# Side-chain edits in a minibinder against 26S proteasome non-ATPase regulatory subunit 9

The target was 26S proteasome non-ATPase regulatory subunit 9, from Fungi incertae sedis.

Target sequence: MTGATHADLLARAQHLVREKDAIEANIREFEAVLQSQKVGMDDPLVDREGFPRGDVDIYAVRHARTTIIRLRNDLKAKMSEIESALHAVHTQAQLEKNMAGTQPPARPTEDIPFAAINGVAPDSPANEAGLERGDKVVRFGHVDVTNHQGLKALSDLVAVSENKIIRVLVLRDNTPKTLFVTPHKWSGRGMLG

Starting binder sequence: QKDANLIIYDDDEYGITSYLFFVDDDDDYYYYIVYILKDEDGDETIIIMYYDKNGNLIRLYIR

Structure prediction before any mutation:
């Protein structure tokens, strides 16, 4: 067991965020080099006759372009690392809440909520399905406490489920209730509301 | 004026509060998730992650 606590995971996430800021600052620094030379990433560095342009510092531009490409890849990787760290923090926090009680042995995953409905827009697909504010989501299609990835899995499922029925299990006043949600376009935003 | 099906599972002391918002398709992102991280001292960090319709993380904002 790694022994990672919620506090340890949170500190790691905050550290990664600071590293992202540093990468972004470095990208801006080298973009400023290109801007000072009045070129972009793709402008030719040779003139019409094939000779090196005399109006730019070709070494500085090539170095900046190469460095920006590397830093953009580093940024993408860092963002993914932050995403993973936040999902771990979220999962650990939910586990710690469940373990803090003096409850009986572990319940099936369908008894452990991973989300709560904060609001339901009138005339939305969520409203049509009977979702209500305060419902605690235990299962949304295949998504549950073990795989929701900071709610990303729920959003991804909705995105590929236009006009398809999704079975949803909620706790309403601590009572299980099965609802059937059909994401679809409507007058508001998204496909759930 | 919040149109999103907001999804929250809050932690008492060191938790994340997560909000899920869907947006119109005319932007370069499809949904975003707001994370509010609170440490023991009560200091909050807000992280917003933007995703396209394929689920790719395309932008991350920190406040």
């Amino acid at each position: 067991m790694t022994g990672a606590t919620h506090a340890d995971l949170l500190a790691r996430a905050q550290h990664l965020v600071r590293e992202k800021d540093a990468i972004e600052a470095n990208i801006r620094e080298f973009e400023a080099v290109l801007q000072s030379q009045k070129v972009g990433m793709d402008d030719p560095l040779v003139d019409r006759e094939g000779f090196p342009r005399g109006d730019v510092d070709i070494y500085a531009v090539r170095h900046a372009r190469t460095t920006i490409i590397r830093l953009r890849n580093d940024l993408k990787a860092k963002m993914s690392e932050i995403e993973s760290a936040l999902h771990a923090v979220h999962t650990q926090a939910q586990l710690e809440k469940n373990m803090a009680g003096t409850q009986p042995p572990a319940r099936p995953t369908e008894d452990i909520p991973f989300a709560a409905i904060n609001g339901v827009a009138p005339d939305s697909p969520a409203n049509e399905a009977g979702l209500e504010r305060g419902d605690k989501v235990v299962r949304f299609g295949h998504v549950d406490v073990t795989n929701h990835q900071g709610l990303k899995a729920l959003s991804d499922l909705v995105a590929v489920s236009e006009n398809k029925i999704i079975r949803v299990l909620v706790l309403r006043d601590n009572t299980p209730k099965t609802l059937f949600v059909t994401p679809h376009k409507w007058s508001g935003r998204g496909m759930l509301g | 004026q919040k149109d999103a099906n907001l999804i929250i599972y809050d932690d008492d002391e060191y938790g994340i509060t997560s909000y899920l918002f869907f947006v119109d398709d005319d932007d370069d992102y499809y949904y975003y998730i707001v994370y509010i991280l609170k440490d023991e001292d009560g200091d909050e960090t807000i992280i917003i992650m933007y995703y396209d319709k394929n689920g790719n993380l395309i932008r991350l904002y920190i406040r």

All structures and binding outcomes were computed, and none was confirmed by experiment.

## 1. Ser18Asp, Tyr31Trp and Ile62Lys

This variant was predicted to bind less strongly than the incumbent, the starting design. On the binder's strands, Ser18 had rested against target Leu151, Ile62 against target Val17, and Tyr31 against target Ser155 while hydrogen bonding to Asp156. Placing charges beside hydrophobic residues and removing the tyrosine hydroxyl may have been costly, but the variant's placement was too uncertain to reveal its contacts.

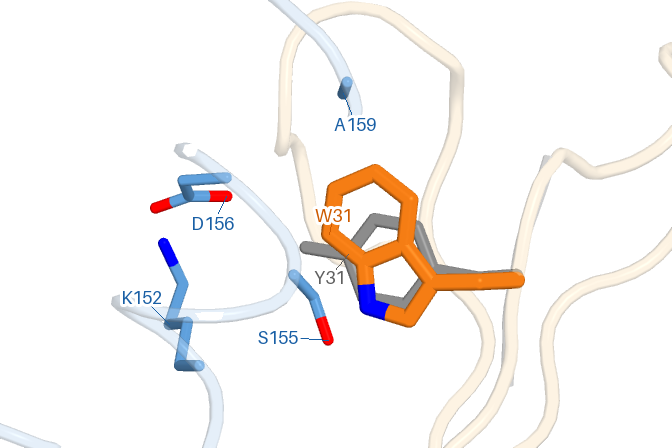
Binder edit Tyr31Trp near target Lys152, Ser155, Asp156 and Ala159, with the old side chain gray, the new one orange and target residues blue. These views use one predicted model apiece and draw its polar contacts as dashes; the text counts only contacts that most of the models share.

## 2. Leu60Met

With Leu60Met, predicted affinity rose, and the variant became the incumbent. On the binder's fifth strand, methionine kept leucine's packing against target Lys20, Met79 and Ile82, although a backbone hydrogen bond to Lys20 disappeared. The flexible, unbranched side chain may have fitted this helical surface better, but the contacts alone did not explain the gain.

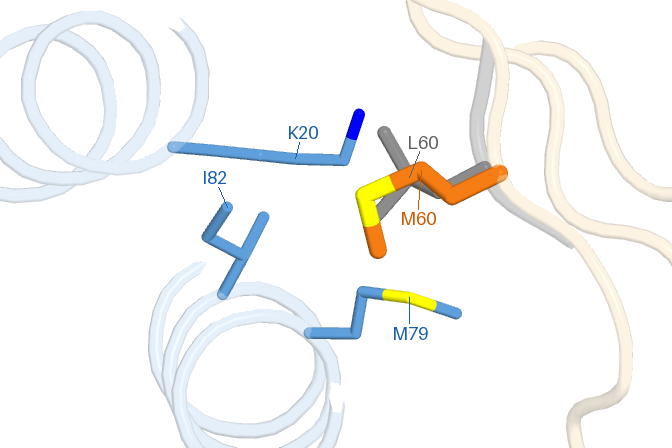
Binder edit Leu60Met beside target Lys20, Met79 and Ile82.

## 3. Ile16Val, Asp24Glu and Ile62Phe

The modelled complex bearing these edits was likely much looser than the incumbent's. On the binder's second strand, the shorter Val16 retained target His90 but lost Val89, and binder Tyr9 lost target Gln94. Binder Glu24, in a loop, still met target Arg189, while Phe62 still covered target Val17 and Lys20. Reduced packing around position 16 was a plausible cause, though the edits could not be separated.

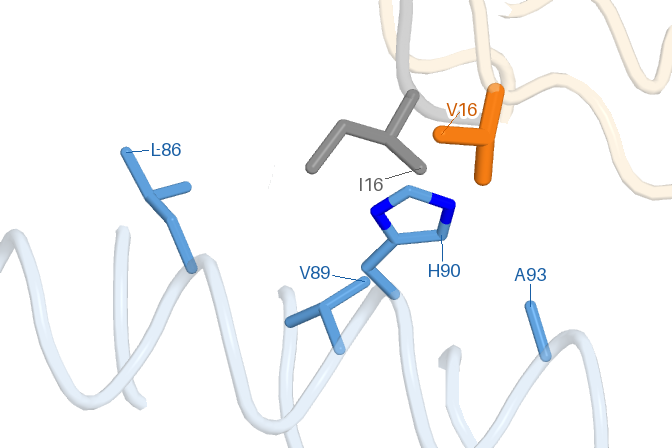
Binder edit Ile16Val beside target Leu86, Val89, His90 and Ala93.

## 4. Met49Arg

The Met49Arg variant was predicted to bind more weakly than the incumbent. Met49, on the binder's fourth strand, had packed against target Glu83 and Leu86. Arginine formed a salt bridge with Glu83 and a hydrogen bond to the backbone of target Met79, but left Leu86. Contacts also shifted near the binder's N-terminus. The polar gains apparently did not repay the lost hydrophobic packing.

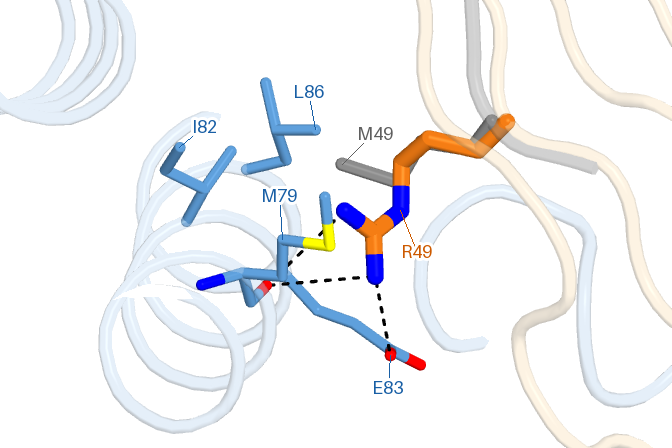
Binder edit Met49Arg beside target Met79, Ile82, Glu83 and Leu86.

## 5. Ile16Leu

With Ile16Leu, computed affinity fell below the incumbent's. Leucine reached the same target residues, Val89 and His90, but binder Tyr9 lost its contact with target Phe114. Because the side chains are isomers, the result suggested that shape mattered, perhaps because isoleucine's β-branching suits a strand.

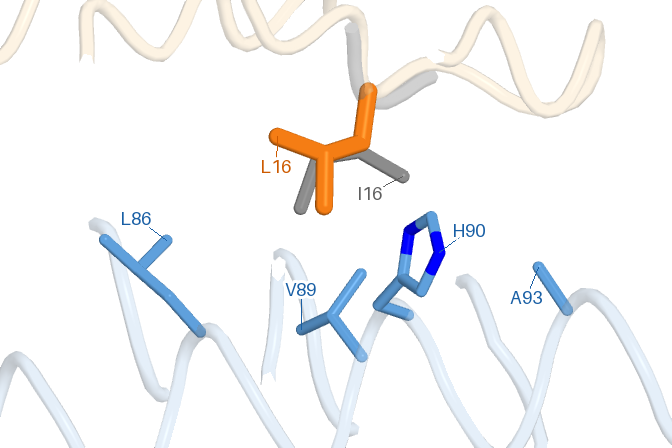
Binder edit Ile16Leu beside target Leu86, Val89, His90 and Ala93.

## 6. Asn5His, Asp10Pro and Ile16Ala

The complex with this variant was predicted to be looser than with the incumbent. In the binder's N-terminal loop, His5 added target Ala121 and Trp186 to asparagine's contact with Gly193. However, Ala16 lost target Val89 and only grazed His90, while binder Tyr9 lost target His90 and Gln94. Pro10, as peripheral as the aspartate it replaced, removed a backbone hydrogen-bond donor from the first strand. Either it or the small alanine could have unsettled this region.

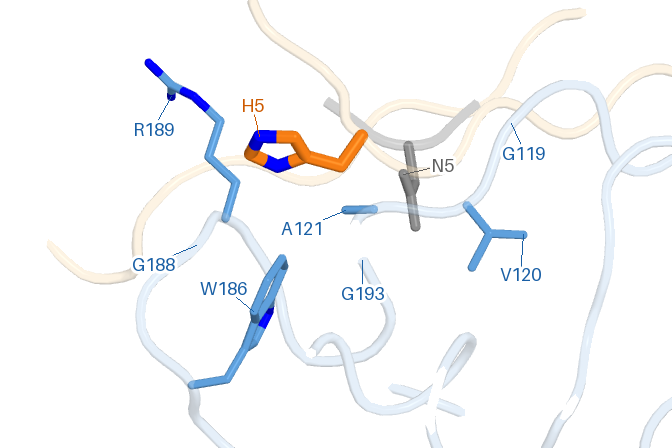
Binder edit Asn5His near target Gly119, Val120, Ala121, Trp186, Gly188, Arg189 and Gly193.

## 7. Asp3Glu

The Asp3Glu variant was expected to bind about as strongly as the incumbent and was not retained. Both acids in this binder loop merely brushed target Arg189. Elsewhere, binder Phe22 gained target Gly190 and binder Asn5 lost target Gly193. Lengthening a peripheral side chain without altering its charge seemed to matter little.

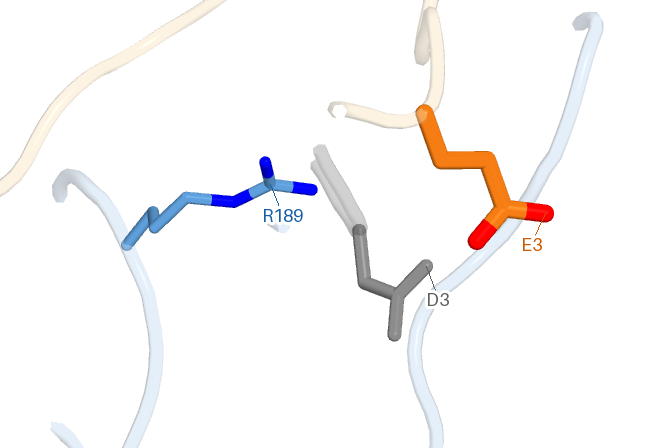
Binder edit Asp3Glu near target Arg189.

## 8. Gln1Asn, Leu6Phe and Asp11Arg

With these edits, predicted affinity fell relative to the incumbent. Binder Phe6 reached the hydrophobic target residues Ile117, Val137, Phe140, Leu154 and Leu192, but lacked leucine's backbone hydrogen bond with target Asn118. On the binder's first strand, Arg11 packed against target Ala93 and Lys97, which aspartate had hardly reached, bringing positive charges together. Binder Asn1 remained marginal. Repulsion or the lost backbone bond may have outweighed the added packing.

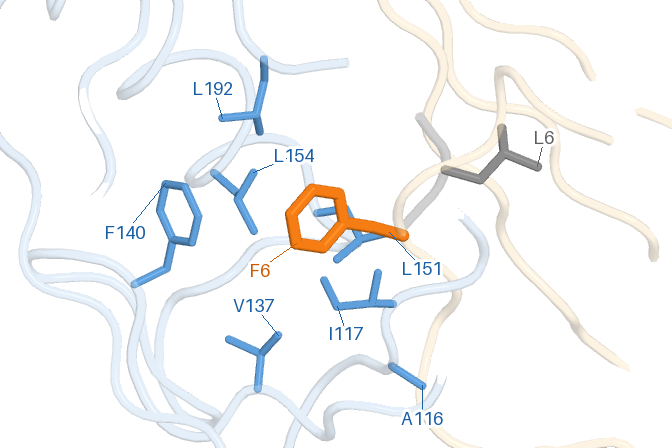
Binder edit Leu6Phe, with the old binder overlaid on the new pose, among target Ala116, Ile117, Val137, Phe140, Leu151, Leu154 and Leu192.

## 9. Val23Ile and Tyr51His

The modelled complex was likely looser with this pair than with the incumbent. Binder loop position 23 scarcely met target Gly190 with either residue. On the binder's fourth strand, His51 preserved tyrosine's hydrogen bond to target Glu83 but lost its packing against Glu83 and Lys152. This suggested that the larger ring contributed beyond positioning a hydroxyl, although binder Tyr9 also lost target Phe114.

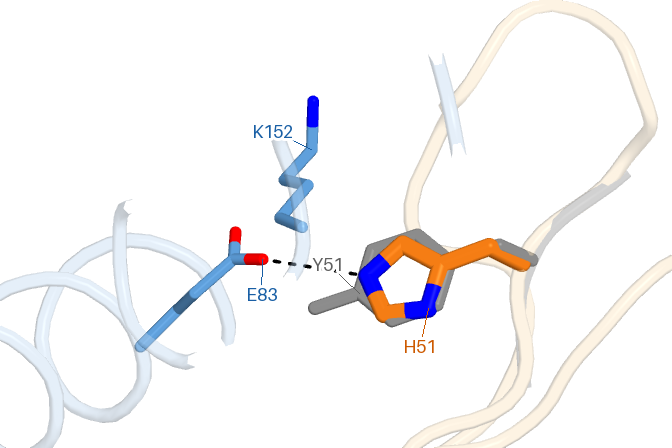
Binder edit Tyr51His beside target Glu83 and Lys152.

## 10. Phe22Leu

The Phe22Leu variant was predicted to bind less strongly than the incumbent. Phe22, on the binder's second strand, had spanned target Ser155, Val158 and Leu192, whereas leucine no longer reached Val158. The aromatic ring's breadth probably covered this largely hydrophobic patch more completely.

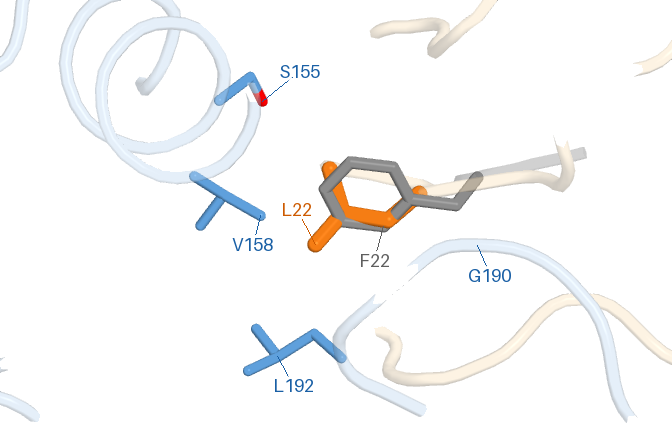
Binder edit Phe22Leu near target Ser155, Val158, Gly190 and Leu192.

## 11. Gln1Arg, Tyr14Asp and Tyr30Phe

With these edits, computed affinity dropped far below the incumbent's. In a binder loop, Asp14 kept tyrosine's contacts with target His6 and Ala93 but lost Glu96 and Lys97. Binder Phe30, on the third strand, retained target Ala159 and added Met191, while binder Arg1 found no stable partner. Replacing a broad ring with a short acid near target Glu96 seemed the likeliest cause, though it was not isolated.

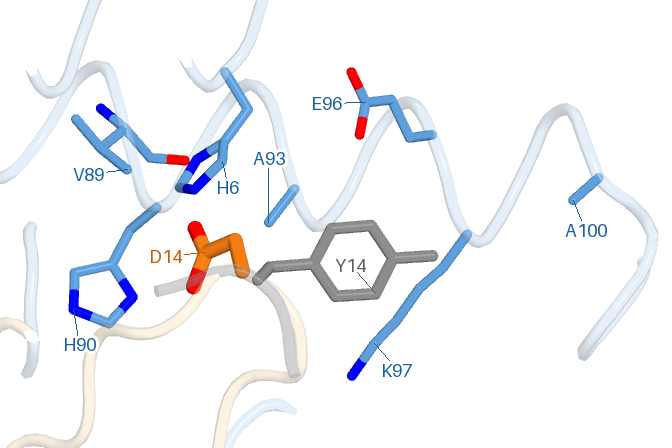
Binder edit Tyr14Asp near target His6, Val89, His90, Ala93, Glu96, Lys97 and Ala100.

## 12. Lys2Gln, Ile16Phe and Lys53Asn

The complex bearing these edits was predicted to be much looser than the incumbent's. Binder loop positions 2 and 53 had little target contact before or after. Binder Phe16 still met target Val89 and His90, but the hydrogen bonds from binder Ser18 to His90 and from binder Leu6 to target Asn118 disappeared. The bulky ring may have displaced its neighbours, although removing the lysines also made the binder more negative.

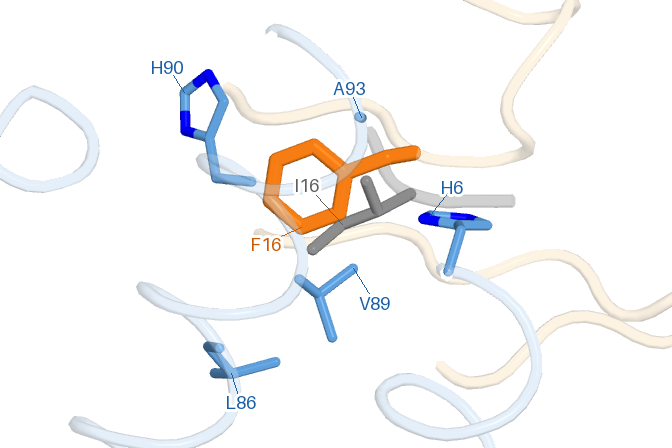
Binder edit Ile16Phe near target His6, Leu86, Val89, His90 and Ala93.

## 13. Met49His

The Met49His variant was expected to bind more weakly than the incumbent. Histidine kept methionine's contact with target Glu83 but, like arginine, lost Leu86. Together, these single edits suggested that binder position 49 was better served by a nonpolar side chain than by a polar partner for the glutamate.

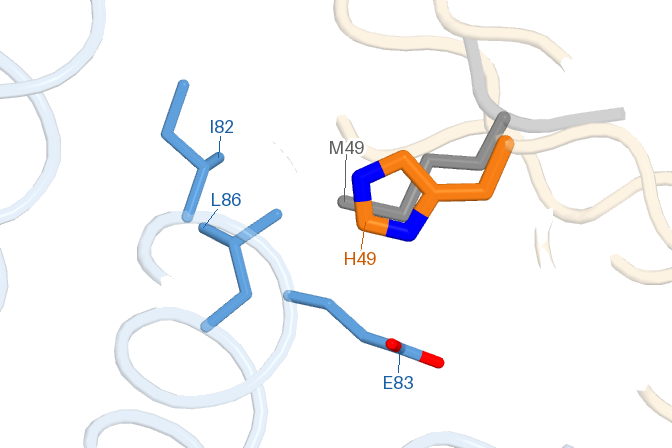
Binder edit Met49His beside target Ile82, Glu83 and Leu86.

## 14. Gln1Ser

With Gln1Ser, predicted affinity stayed about where it was, and the incumbent remained. The binder's terminal glutamine had only skimmed target Arg189, and serine made no persistent contact, so there was apparently little to lose.

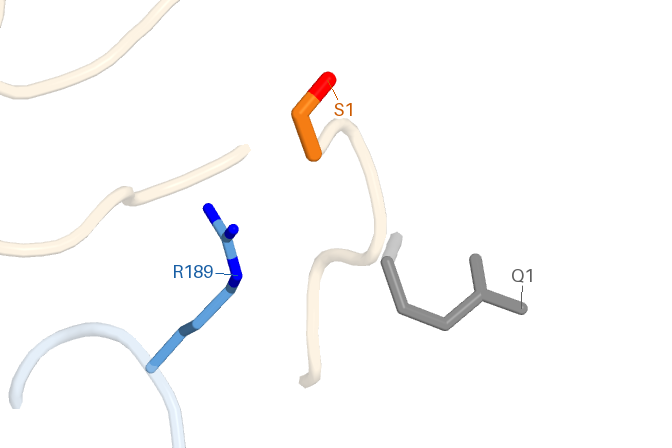
Binder edit Gln1Ser near target Arg189, with the old binder overlaid on the new pose.

## 15. Tyr31Met and Tyr51Arg

The modelled complex was likely far looser with this pair than with the incumbent. Binder Met31 stayed against target Ser155 but could not reproduce tyrosine's hydrogen bond to Asp156. Binder Arg51 still met target Lys152 and exchanged a hydrogen bond and packing with Glu83 for a salt bridge. Meanwhile, the backbone bond to target Ala116 moved from binder Ile8 to Ile7, and binder Leu6 lost its bond to target Asn118. Losing both rings may have shifted the binder's seating.

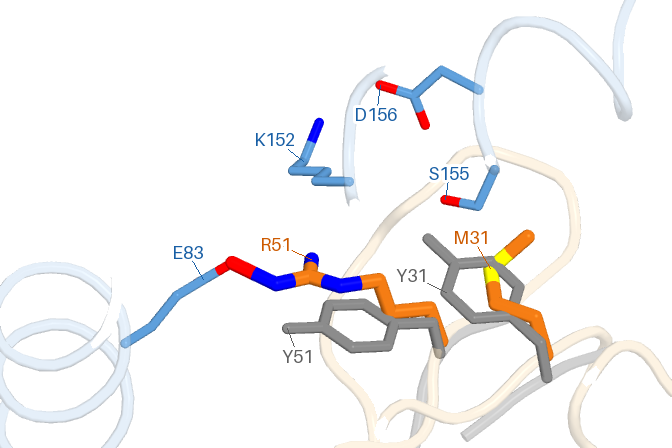
Binder edits Tyr51Arg and Tyr31Met beside target Glu83, Lys152, Ser155 and Asp156.

## 16. Leu6Met and Ile62Ser

This variant was predicted to bind more strongly than the incumbent and replaced it, carrying Met60 forward. Binder Met6 exchanged leucine's contacts with target Asn118 for packing against Ile117, Leu192 and Gly193. On the binder's fifth strand, Ser62 gave up isoleucine's packing against target Val17 and Lys20 but hydrogen bonded to Lys20 and Asp21. Binder Thr45 also gained a hydrogen bond to target Gln14. A flexible nonpolar chain and a small hydroxyl each plausibly suited their surroundings, but neither could be credited alone.

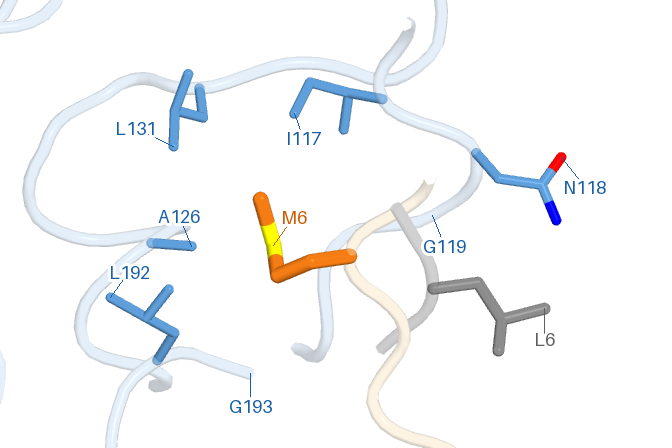
Binder edit Leu6Met near target Ile117, Asn118, Gly119, Ala126, Leu131, Leu192 and Gly193.

## 17. Tyr14Asn and Lys53His

With these edits, computed affinity fell relative to the new incumbent. Binder Asn14 retained target His6 and Ala93 but lost Glu96, Lys97 and the backbone hydrogen bond to His6. Binder Ile16 also lost target Val89, while binder position 53 remained peripheral. Since neutral asparagine, like aspartate, accompanied a decline, the missing ring offered a more general explanation than charge.

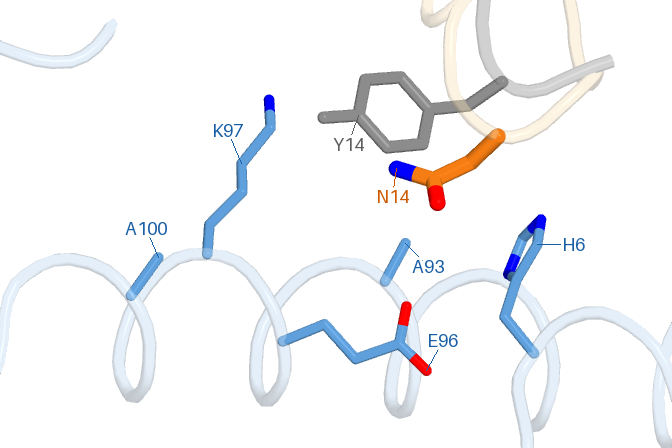
Binder edit Tyr14Asn near target His6, Ala93, Glu96, Lys97 and Ala100.

## 18. Ile8Tyr, Tyr30Phe and Met49Leu

The complex bearing these edits was predicted to be tighter than the incumbent's, and they were retained. On the binder's first strand, Tyr8 preserved the backbone hydrogen bond to target Ala116 and packed along Ala116, Ile117 and Asn118, whereas isoleucine had contacted Leu151. Binder Leu49 met target Glu83 and Leu86, where the incumbent's methionine had met Ile82 and Glu83. Binder Phe30 kept target Ala159. Broader strand packing and renewed contact with Leu86 may both have helped. Tyr30Phe had also appeared in a much poorer variant, so its own effect remained unknown.

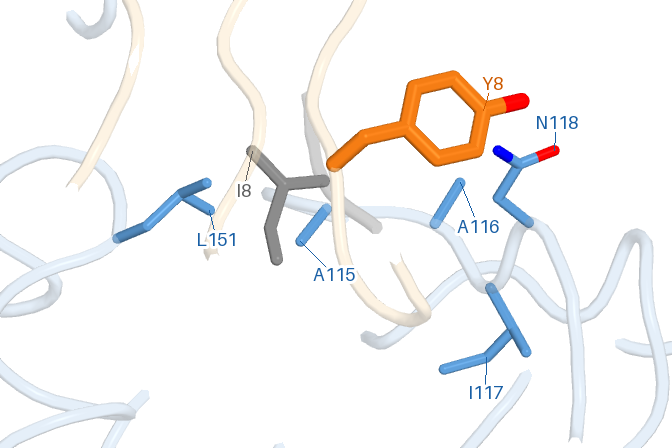
Binder edit Ile8Tyr beside target Ala115, Ala116, Ile117, Asn118 and Leu151.

## The final design and what the predictions favor

The last variant was the best overall, combining Leu6Met, Ile8Tyr, Tyr30Phe, Met49Leu, Leu60Met and Ile62Ser. Its interface was modelled with confidence, and its predicted binding was far stronger than the starting design's.

Final binder sequence: QKDANMIYYDDDEYGITSYLFFVDDDDDYFYYIVYILKDEDGDETIIILYYDKNGNLIRMYSR

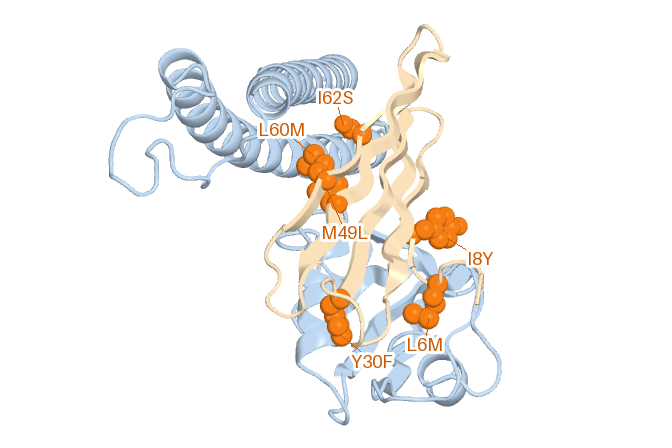
The whole final complex, with the target pale blue, the binder pale orange and side chains differing from the start as orange spheres.

The predictions favored a binder that paired its backbone with target Ala116 and Asn118 and laid nonpolar and aromatic side chains across the target's helices. Single edits gave the clearest preferences: binder Ile16 against target Val89 and His90, Phe22 against Val158 and Leu192, Met60 against Lys20, Met79 and Ile82, and a nonpolar residue at 49 beside Leu86.

Combined edits gave more tentative support to binder Tyr14 across target His6, Ala93 and Glu96, and to binder Tyr31 and Tyr51, which both packed and hydrogen bonded, to target Asp156 and Glu83 respectively. The improved variants also included binder Met6 near target Leu192, Tyr8 along the target strand, and Ser62 bonding to target Lys20 and Asp21.

The predictions disfavored reshaping binder position 16, shrinking the ring at 22 and placing arginine or histidine at 49. Replacing the tyrosines at 14, 31 and 51, or putting a positive charge near target Lys97, also appeared best avoided. Conservative edits at binder positions 1 and 3 made little difference, and the new salt bridges to target Glu83 did not appear to compensate for lost packing.